The site posed a mixed chemical problem: a binder had to cover exposed nonpolar side chains while accommodating both acidic and basic residues nearby. The target was a bifunctional chorismate mutase/prephenate dehydrogenase from Gammaproteobacteria, possibly only part of the full protein, and the binder was a 63-residue miniprotein with two helices. All structures and binding effects were computed, and none was measured experimentally.

Target sequence: MVAELTALRDQIDEVDKALLGLLARRLELVSEVGEVKSRYGLPVYVPEREASMLASRRQEAEQLGVSPDLIEDVLRRVMRESYAHENDKGFKTLHPTLRPVVIVGGAGQMGRLFEKMLQLSGYQVRILEPQHWPQAEALVADAGMVIVSVPIHVTEQVIAKLPRLPDDCILVDLASVKNGPLQAMLSV

Starting binder: MLEILYRRLENLEAIRADLQRQYDQTPKDSEFGKELKFAIRILERVIGEVEFQISEAEYEERR

A model of the two together, with the target as the first chain:
Amino acid sequence: MVAELTALRDQIDEVDKALLGLLARRLELVSEVGEVKSRYGLPVYVPEREASMLASRRQEAEQLGVSPDLIEDVLRRVMRESYAHENDKGFKTLHPTLRPVVIVGGAGQMGRLFEKMLQLSGYQVRILEPQHWPQAEALVADAGMVIVSVPIHVTEQVIAKLPRLPDDCILVDLASVKNGPLQAMLSV
Amino acid sequence: MLEILYRRLENLEAIRADLQRQYDQTPKDSEFGKELKFAIRILERVIGEVEFQISEAEYEERR
């Protein structure tokens, strides 16, 4: 009785150690994939591929008598870990001249996500909050890109208040739906 | 929550399409062409992050 339980626990421990080894190998492979994606500027997440992979593993789980929900939960948890590591790499292609990026506003998740990605990829990022508007002309004077990350109800006011932007400056408005209103962006 | 994420994705894809049109009209070896290409790459990474958030949120709702 006790010996039989001990023997089963030892077998479970052996399986758990093997699982840990497989997870470690998987993380190494994903890290190598992330390095390749960073060199070539490739996207980290490809929705159609990931959906197909999850569907295949769910079918295989069913054939093995394993809950499809169990394997999907496990894979999604591992994918979250893997994608966090891939996203932290940024792009490794050096661009010897990158003009600064100005993010106008910056509350909320989208502004922070752009800031993180830009900084990891070697951009100099400047934040223009309401208290910085007296210095707005200086902040945008040499910018290559301006990202407007403010609530939609104030976006047009903010764009209209922007100082004259440099030649060939990219203007991105994160709040607007892209029907017709680009004229405010294009008038710069 | 999902509605916000879908709207964000729609907006990001429209921005990507606009930047791609500008890039296609710009000499690819110009400095502005290189800046557009890097901007598109950053945008594609952000789009992927939002798409992942959508996938996770959809899964949580059906669980």

Each mutant was compared with the template, the best design up to that point. All replacements were in the binder.

## Mutant 1: R8I and I42F

Together, R8I and I42F were expected to reduce affinity. Binder Arg8 had hydrogen-bonded to target Gln109 and touched Met110, while binder Ile42 sat among target Phe91, Phe114, Met117 and Leu118. The mutant could not be placed reliably, leaving a lost hydrogen bond and a crowded pocket as possible causes.

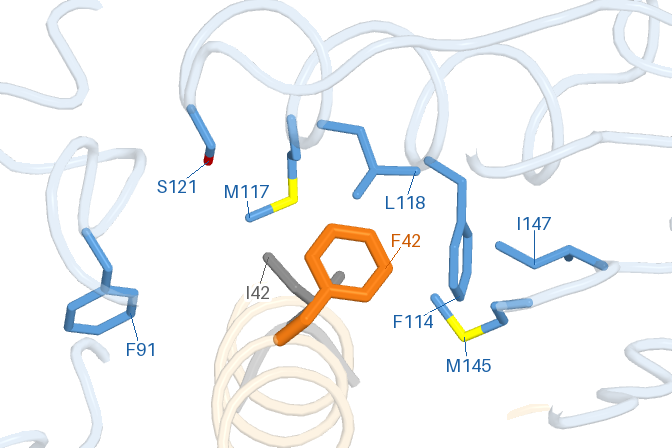
I42F is shown near target Phe91, Phe114, Met117 and Leu118, with the old side chain gray, the new one orange and target residues blue. Dashes in these pictures mark polar contacts in a single prediction; the text goes by what most predictions agree on, which may be fewer bonds.

## Mutant 2: F38Y and R41K

F38Y with R41K was expected to enhance affinity greatly. In helix 2, Phe38 had touched target Thr93, His95 and Leu98, whereas Tyr38 kept only His95. Lys41 retained target Phe91 but lost Gly41. Binder Ile42, however, reached target Tyr123, and binder Arg45 gained a hydrogen bond to the backbone of target Lys37. Better seating of these neighbors may have explained the gain, though neither replacement could be credited alone. This mutant became the template.

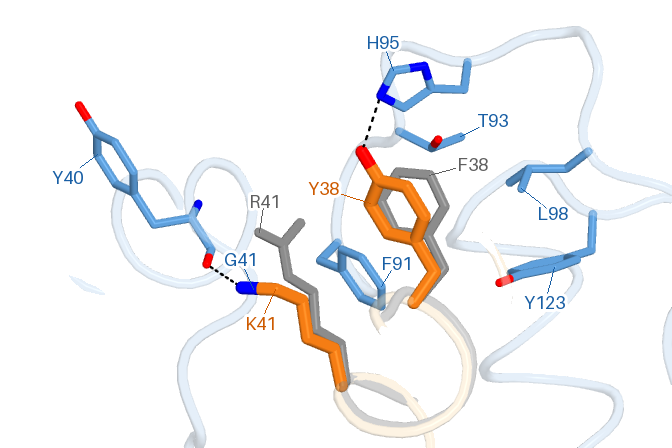
F38Y and R41K are shown with target Phe91, Thr93, His95 and Leu98.

## Mutant 3: F52Y and Y59S

Combining F52Y and Y59S was expected to hurt badly. Binder Phe52 had rested against target Tyr45, Met79, Arg80 and Tyr83. Binder Tyr59 had lain along target Glu72, Asp73 and Arg76, hydrogen-bonding to Asp73. Neither new residue held a stable contact, and the binder shifted, suggesting that one or both original rings helped position helix 2.

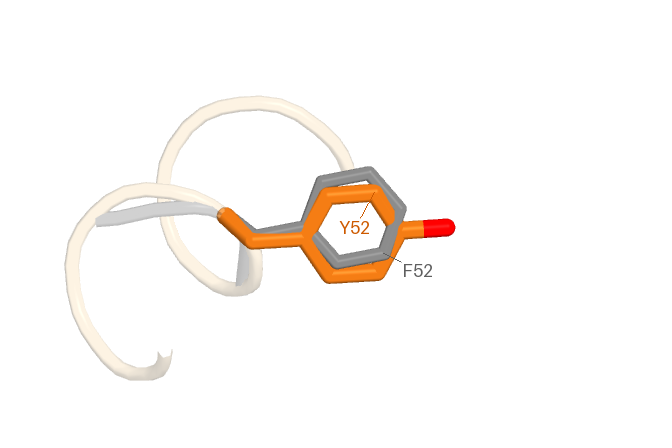
F52Y is shown with the old binder overlaid on the mutant's pose and no target residue near enough to draw.

## Mutant 4: N11Q and K41R

N11Q and K41R brought a large expected loss of affinity. Binder Asn11 had only grazed the target, whereas the longer Gln11 hydrogen-bonded to the backbone of target Ala175 and touched Ser176 and Val177. The restored Arg41 still met target Phe91, and binder Tyr38 and Glu49 added contacts. Binder Arg45 lost its bond to target Lys37, but overall the contacts explained the result poorly.

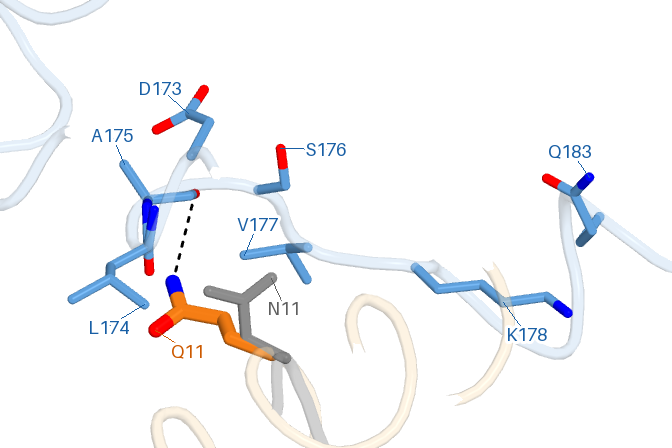
N11Q is shown beside target Ala175, Ser176 and Val177.

## Mutant 5: K34S and E51V

The pairing of K34S and E51V was expected to hurt severely. Binder Lys34 had lain against target His95, and binder Glu51 against target Tyr45 and Pro47. Shorter side chains might have fallen short of these partners, but the mutant's placement was too uncertain to tell.

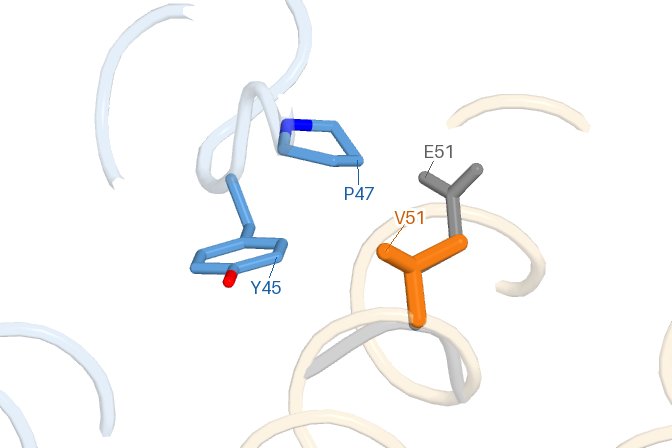
E51V is shown near target Tyr45 and Pro47, with the mutant overlaid on the template's pose.

## Mutant 6: E35S and R45E

With E35S and R45E, affinity was expected to fall sharply. Binder Glu35 had formed a salt bridge with target Arg99. Binder Arg45 had hydrogen-bonded to the backbones of target Lys37 and Leu42 while touching Val44, Phe91 and Met117. No reliable complex emerged. Serine lacks the charge for a salt bridge and glutamate cannot donate to backbone carbonyls, so either replacement could have contributed.

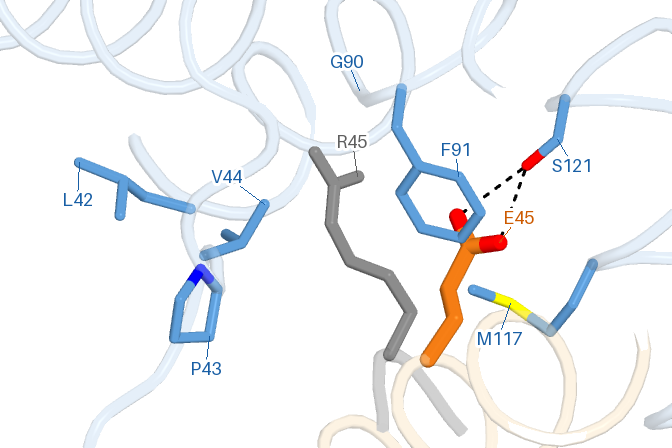
R45E is shown with target Leu42, Val44, Phe91 and Met117.

## Mutant 7: V46A

V46A alone was expected to reduce affinity greatly. Binder Val46 had touched target Leu113 and Phe114, but alanine reached only Phe114. Binder Ile42 also lost target Met117, and binder Arg45 its bond to target Lys37. Removing two methyl groups apparently loosened the hydrophobic center of the interface.

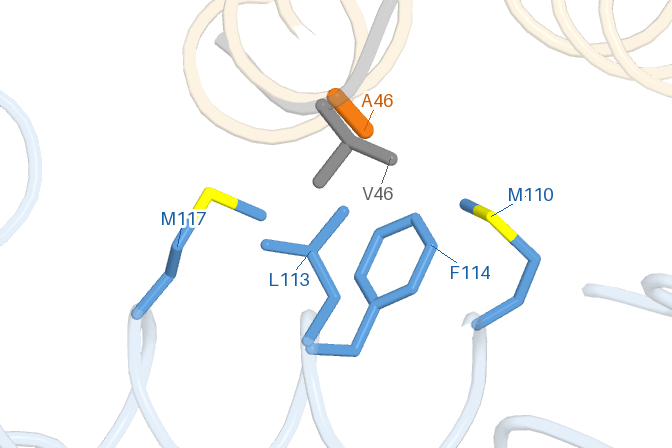
V46A is shown near target Leu113, Phe114 and Met117.

## Mutant 8: E35A and L43T

E35A plus L43T was expected to do substantial harm. Ala35 gave up the salt bridge to target Arg99, while Thr43 still touched target Phe114, as leucine had, but with less nonpolar surface. Binder Ile42 lost target Tyr123, and binder Arg45 lost both bonds to the target backbone. Weaker charge pairing, poorer packing or both may have been responsible.

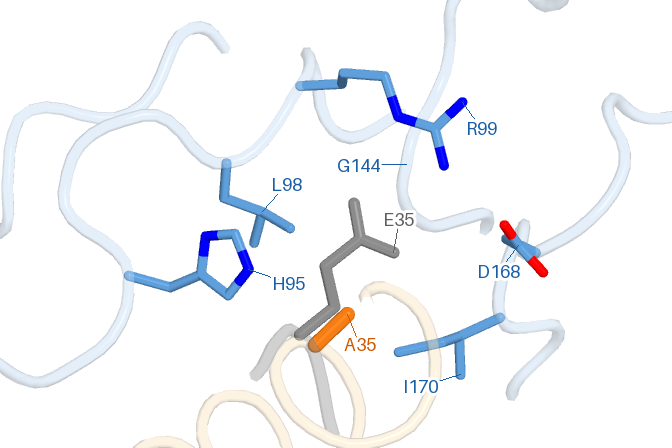
E35A is shown with target His95, Arg99 and Ile170.

## Mutant 9: E3F and E51Y

For E3F with E51Y, the expected reduction in affinity was large. In helix 1, Glu3 had brushed target Leu186, and Phe3 found no lasting partner. Tyr51 kept target Tyr45, lost Pro47, touched Tyr83 and hydrogen-bonded to Glu50. The binder moved, gaining helix 1 contacts but losing both Arg45 bonds to the target backbone. The new contacts apparently did not compensate.

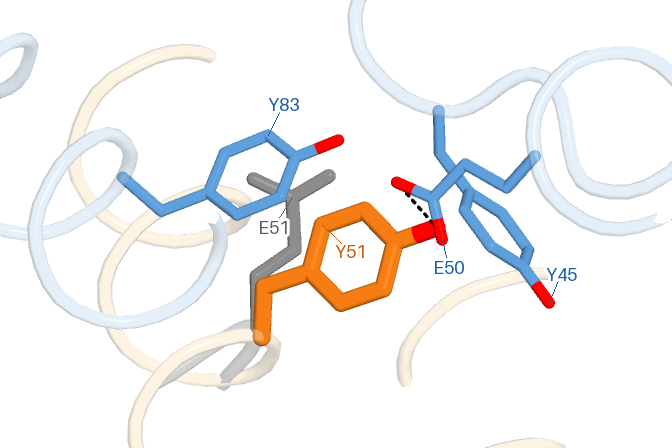
E51Y is shown near target Tyr45, Glu50 and Tyr83, with the old binder overlaid on the mutant's pose.

## Mutant 10: Y59A and R63K

Y59A and R63K, near the binder's C terminus, were expected to hurt. Ala59 kept target Arg76 but lost Glu72 and the hydrogen bond to Asp73. Arg63 had formed a salt bridge with target Asp73, which Lys63 hardly reached. Leaving that carboxylate without either partner was a plausible cause.

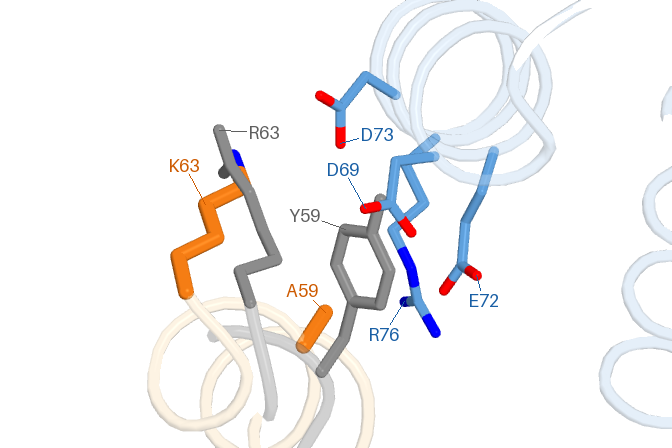
Y59A and R63K are shown with target Glu72, Asp73 and Arg76.

## Mutant 11: L43F

The single replacement L43F was expected to help. Binder Leu43 had touched only target Phe114, whereas phenylalanine also reached Val172 and Leu174. Binder Glu35 added a hydrogen bond to the backbone of target Arg99. The larger ring probably filled spare hydrophobic space, and this mutant became the template.

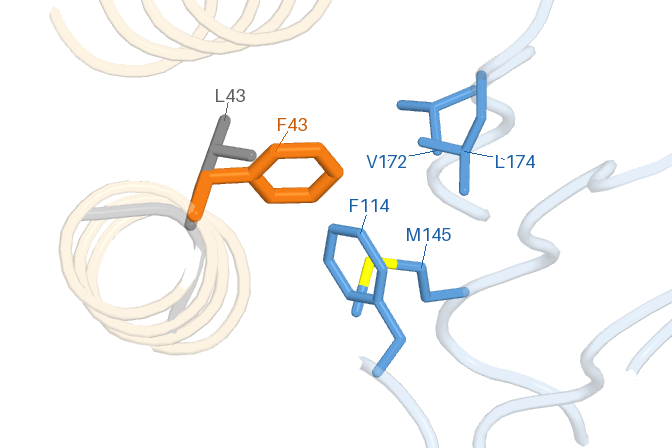
L43F is shown among target Phe114, Val172 and Leu174.

## Mutant 12: F32L

F32L was expected to reduce affinity considerably. Binder Phe32 had spanned target Asp168 and Ile170, but leucine kept only Asp168. Farther along helix 2, Arg45 lost its bond to the backbone of target Leu42. Leucine, although nonpolar, seemed too small to cover the same surface.

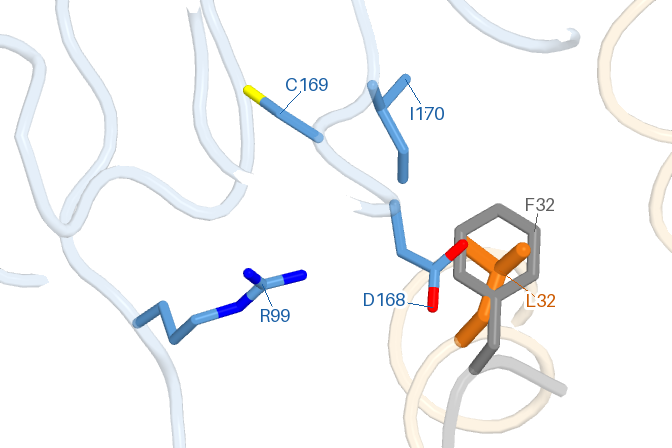
F32L is shown beside target Asp168 and Ile170.

## Mutant 13: G48A

Adding one methyl group through G48A was expected to hurt greatly. Both binder residues made only marginal contact with target Tyr45, although binder Arg45 lost its bond to target Leu42. Slight crowding was conceivable, but the contacts did not explain so large an effect.

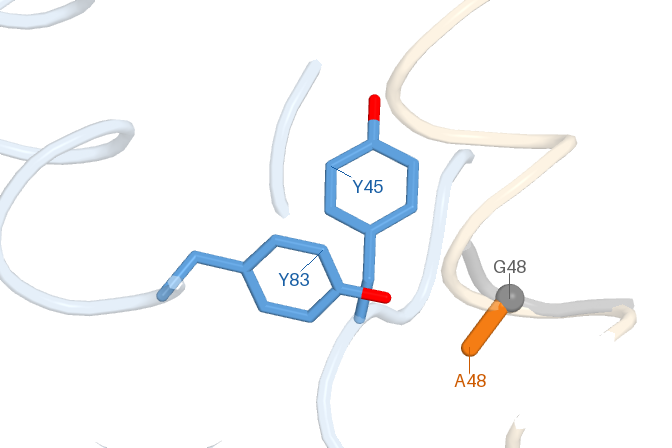
G48A is shown near target Tyr45 and Tyr83.

## Mutant 14: E31Q and K34I

E31Q with K34I was expected to leave affinity essentially unchanged. Glu31 had skimmed target Thr97, whereas Gln31 hydrogen-bonded to its side chain and backbone. Ile34 touched target His95, which Lys34 no longer contacted consistently in this template. These peripheral gains may have been too exposed to solvent to matter, and the template was retained.

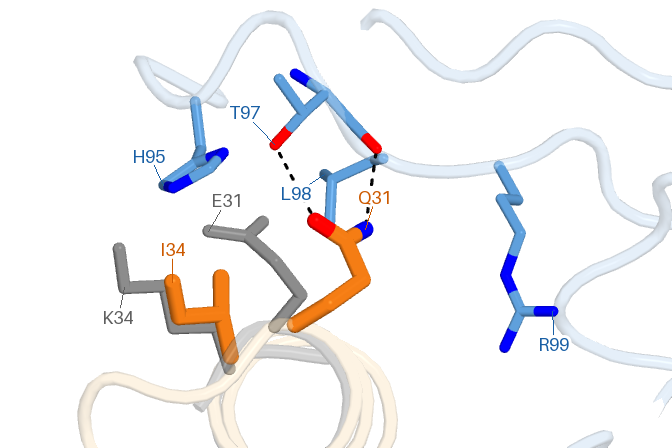
E31Q and K34I are shown with target His95 and Thr97.

## Mutant 15: F32L and E51Q

When F32L was combined with E51Q, affinity was expected to drop steeply. Binder Phe32 had covered target Asp168 and Ile170, and binder Glu51 had touched target Tyr45 and Pro47. The mutant had no dependable placement. Because F32L had been damaging alone, the role of E51Q remained unclear.

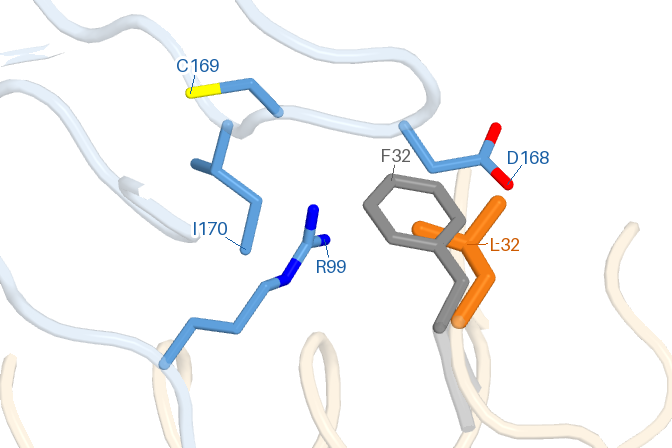
F32L is shown near target Asp168 and Ile170, with the mutant overlaid on the template's pose.

## What the predictions favored

The best design was mutant 11, which carried F38Y, R41K and L43F. Its interface was modelled with confidence, and it was expected to bind far better than the starting design.

Final binder: MLEILYRRLENLEAIRADLQRQYDQTPKDSEFGKELKYAIKIFERVIGEVEFQISEAEYEERR

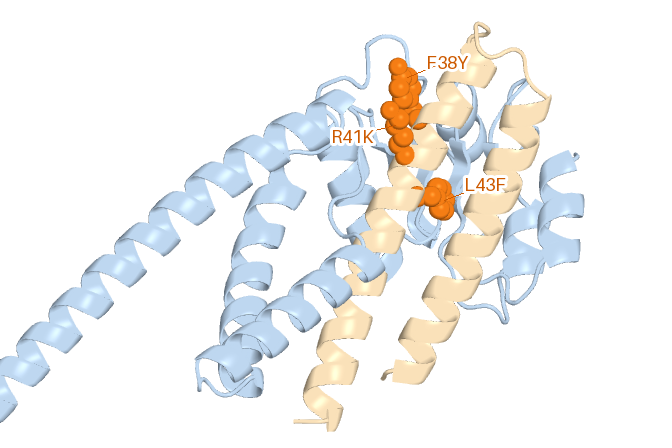
The final complex is shown with the target pale blue, the binder pale orange and the replaced side chains as orange spheres.

Helix 2 carried most of the interface, supported by binder Arg8, Leu12 and Ile15 in helix 1. The predictions favored close nonpolar packing around target Phe114, supplied by binder Ile42, Phe43 and Val46. Single replacements supported phenylalanine over leucine at binder positions 32 and 43, valine over alanine at 46, and glycine over alanine at 48. Tyr38 and Lys41 were favored as a pair.

Evidence elsewhere came from double mutants and was less specific. It favored keeping binder Arg45 as a donor to the target backbone, Glu35 opposite target Arg99, Glu51 and Phe52 against target Tyr45, and Tyr59 and Arg63 at target Asp73. The changes to avoid were those that shrank hydrophobic contacts, removed charge partners or displaced the helix, and extra hydrogen bonds at the rim did not reliably improve predicted affinity.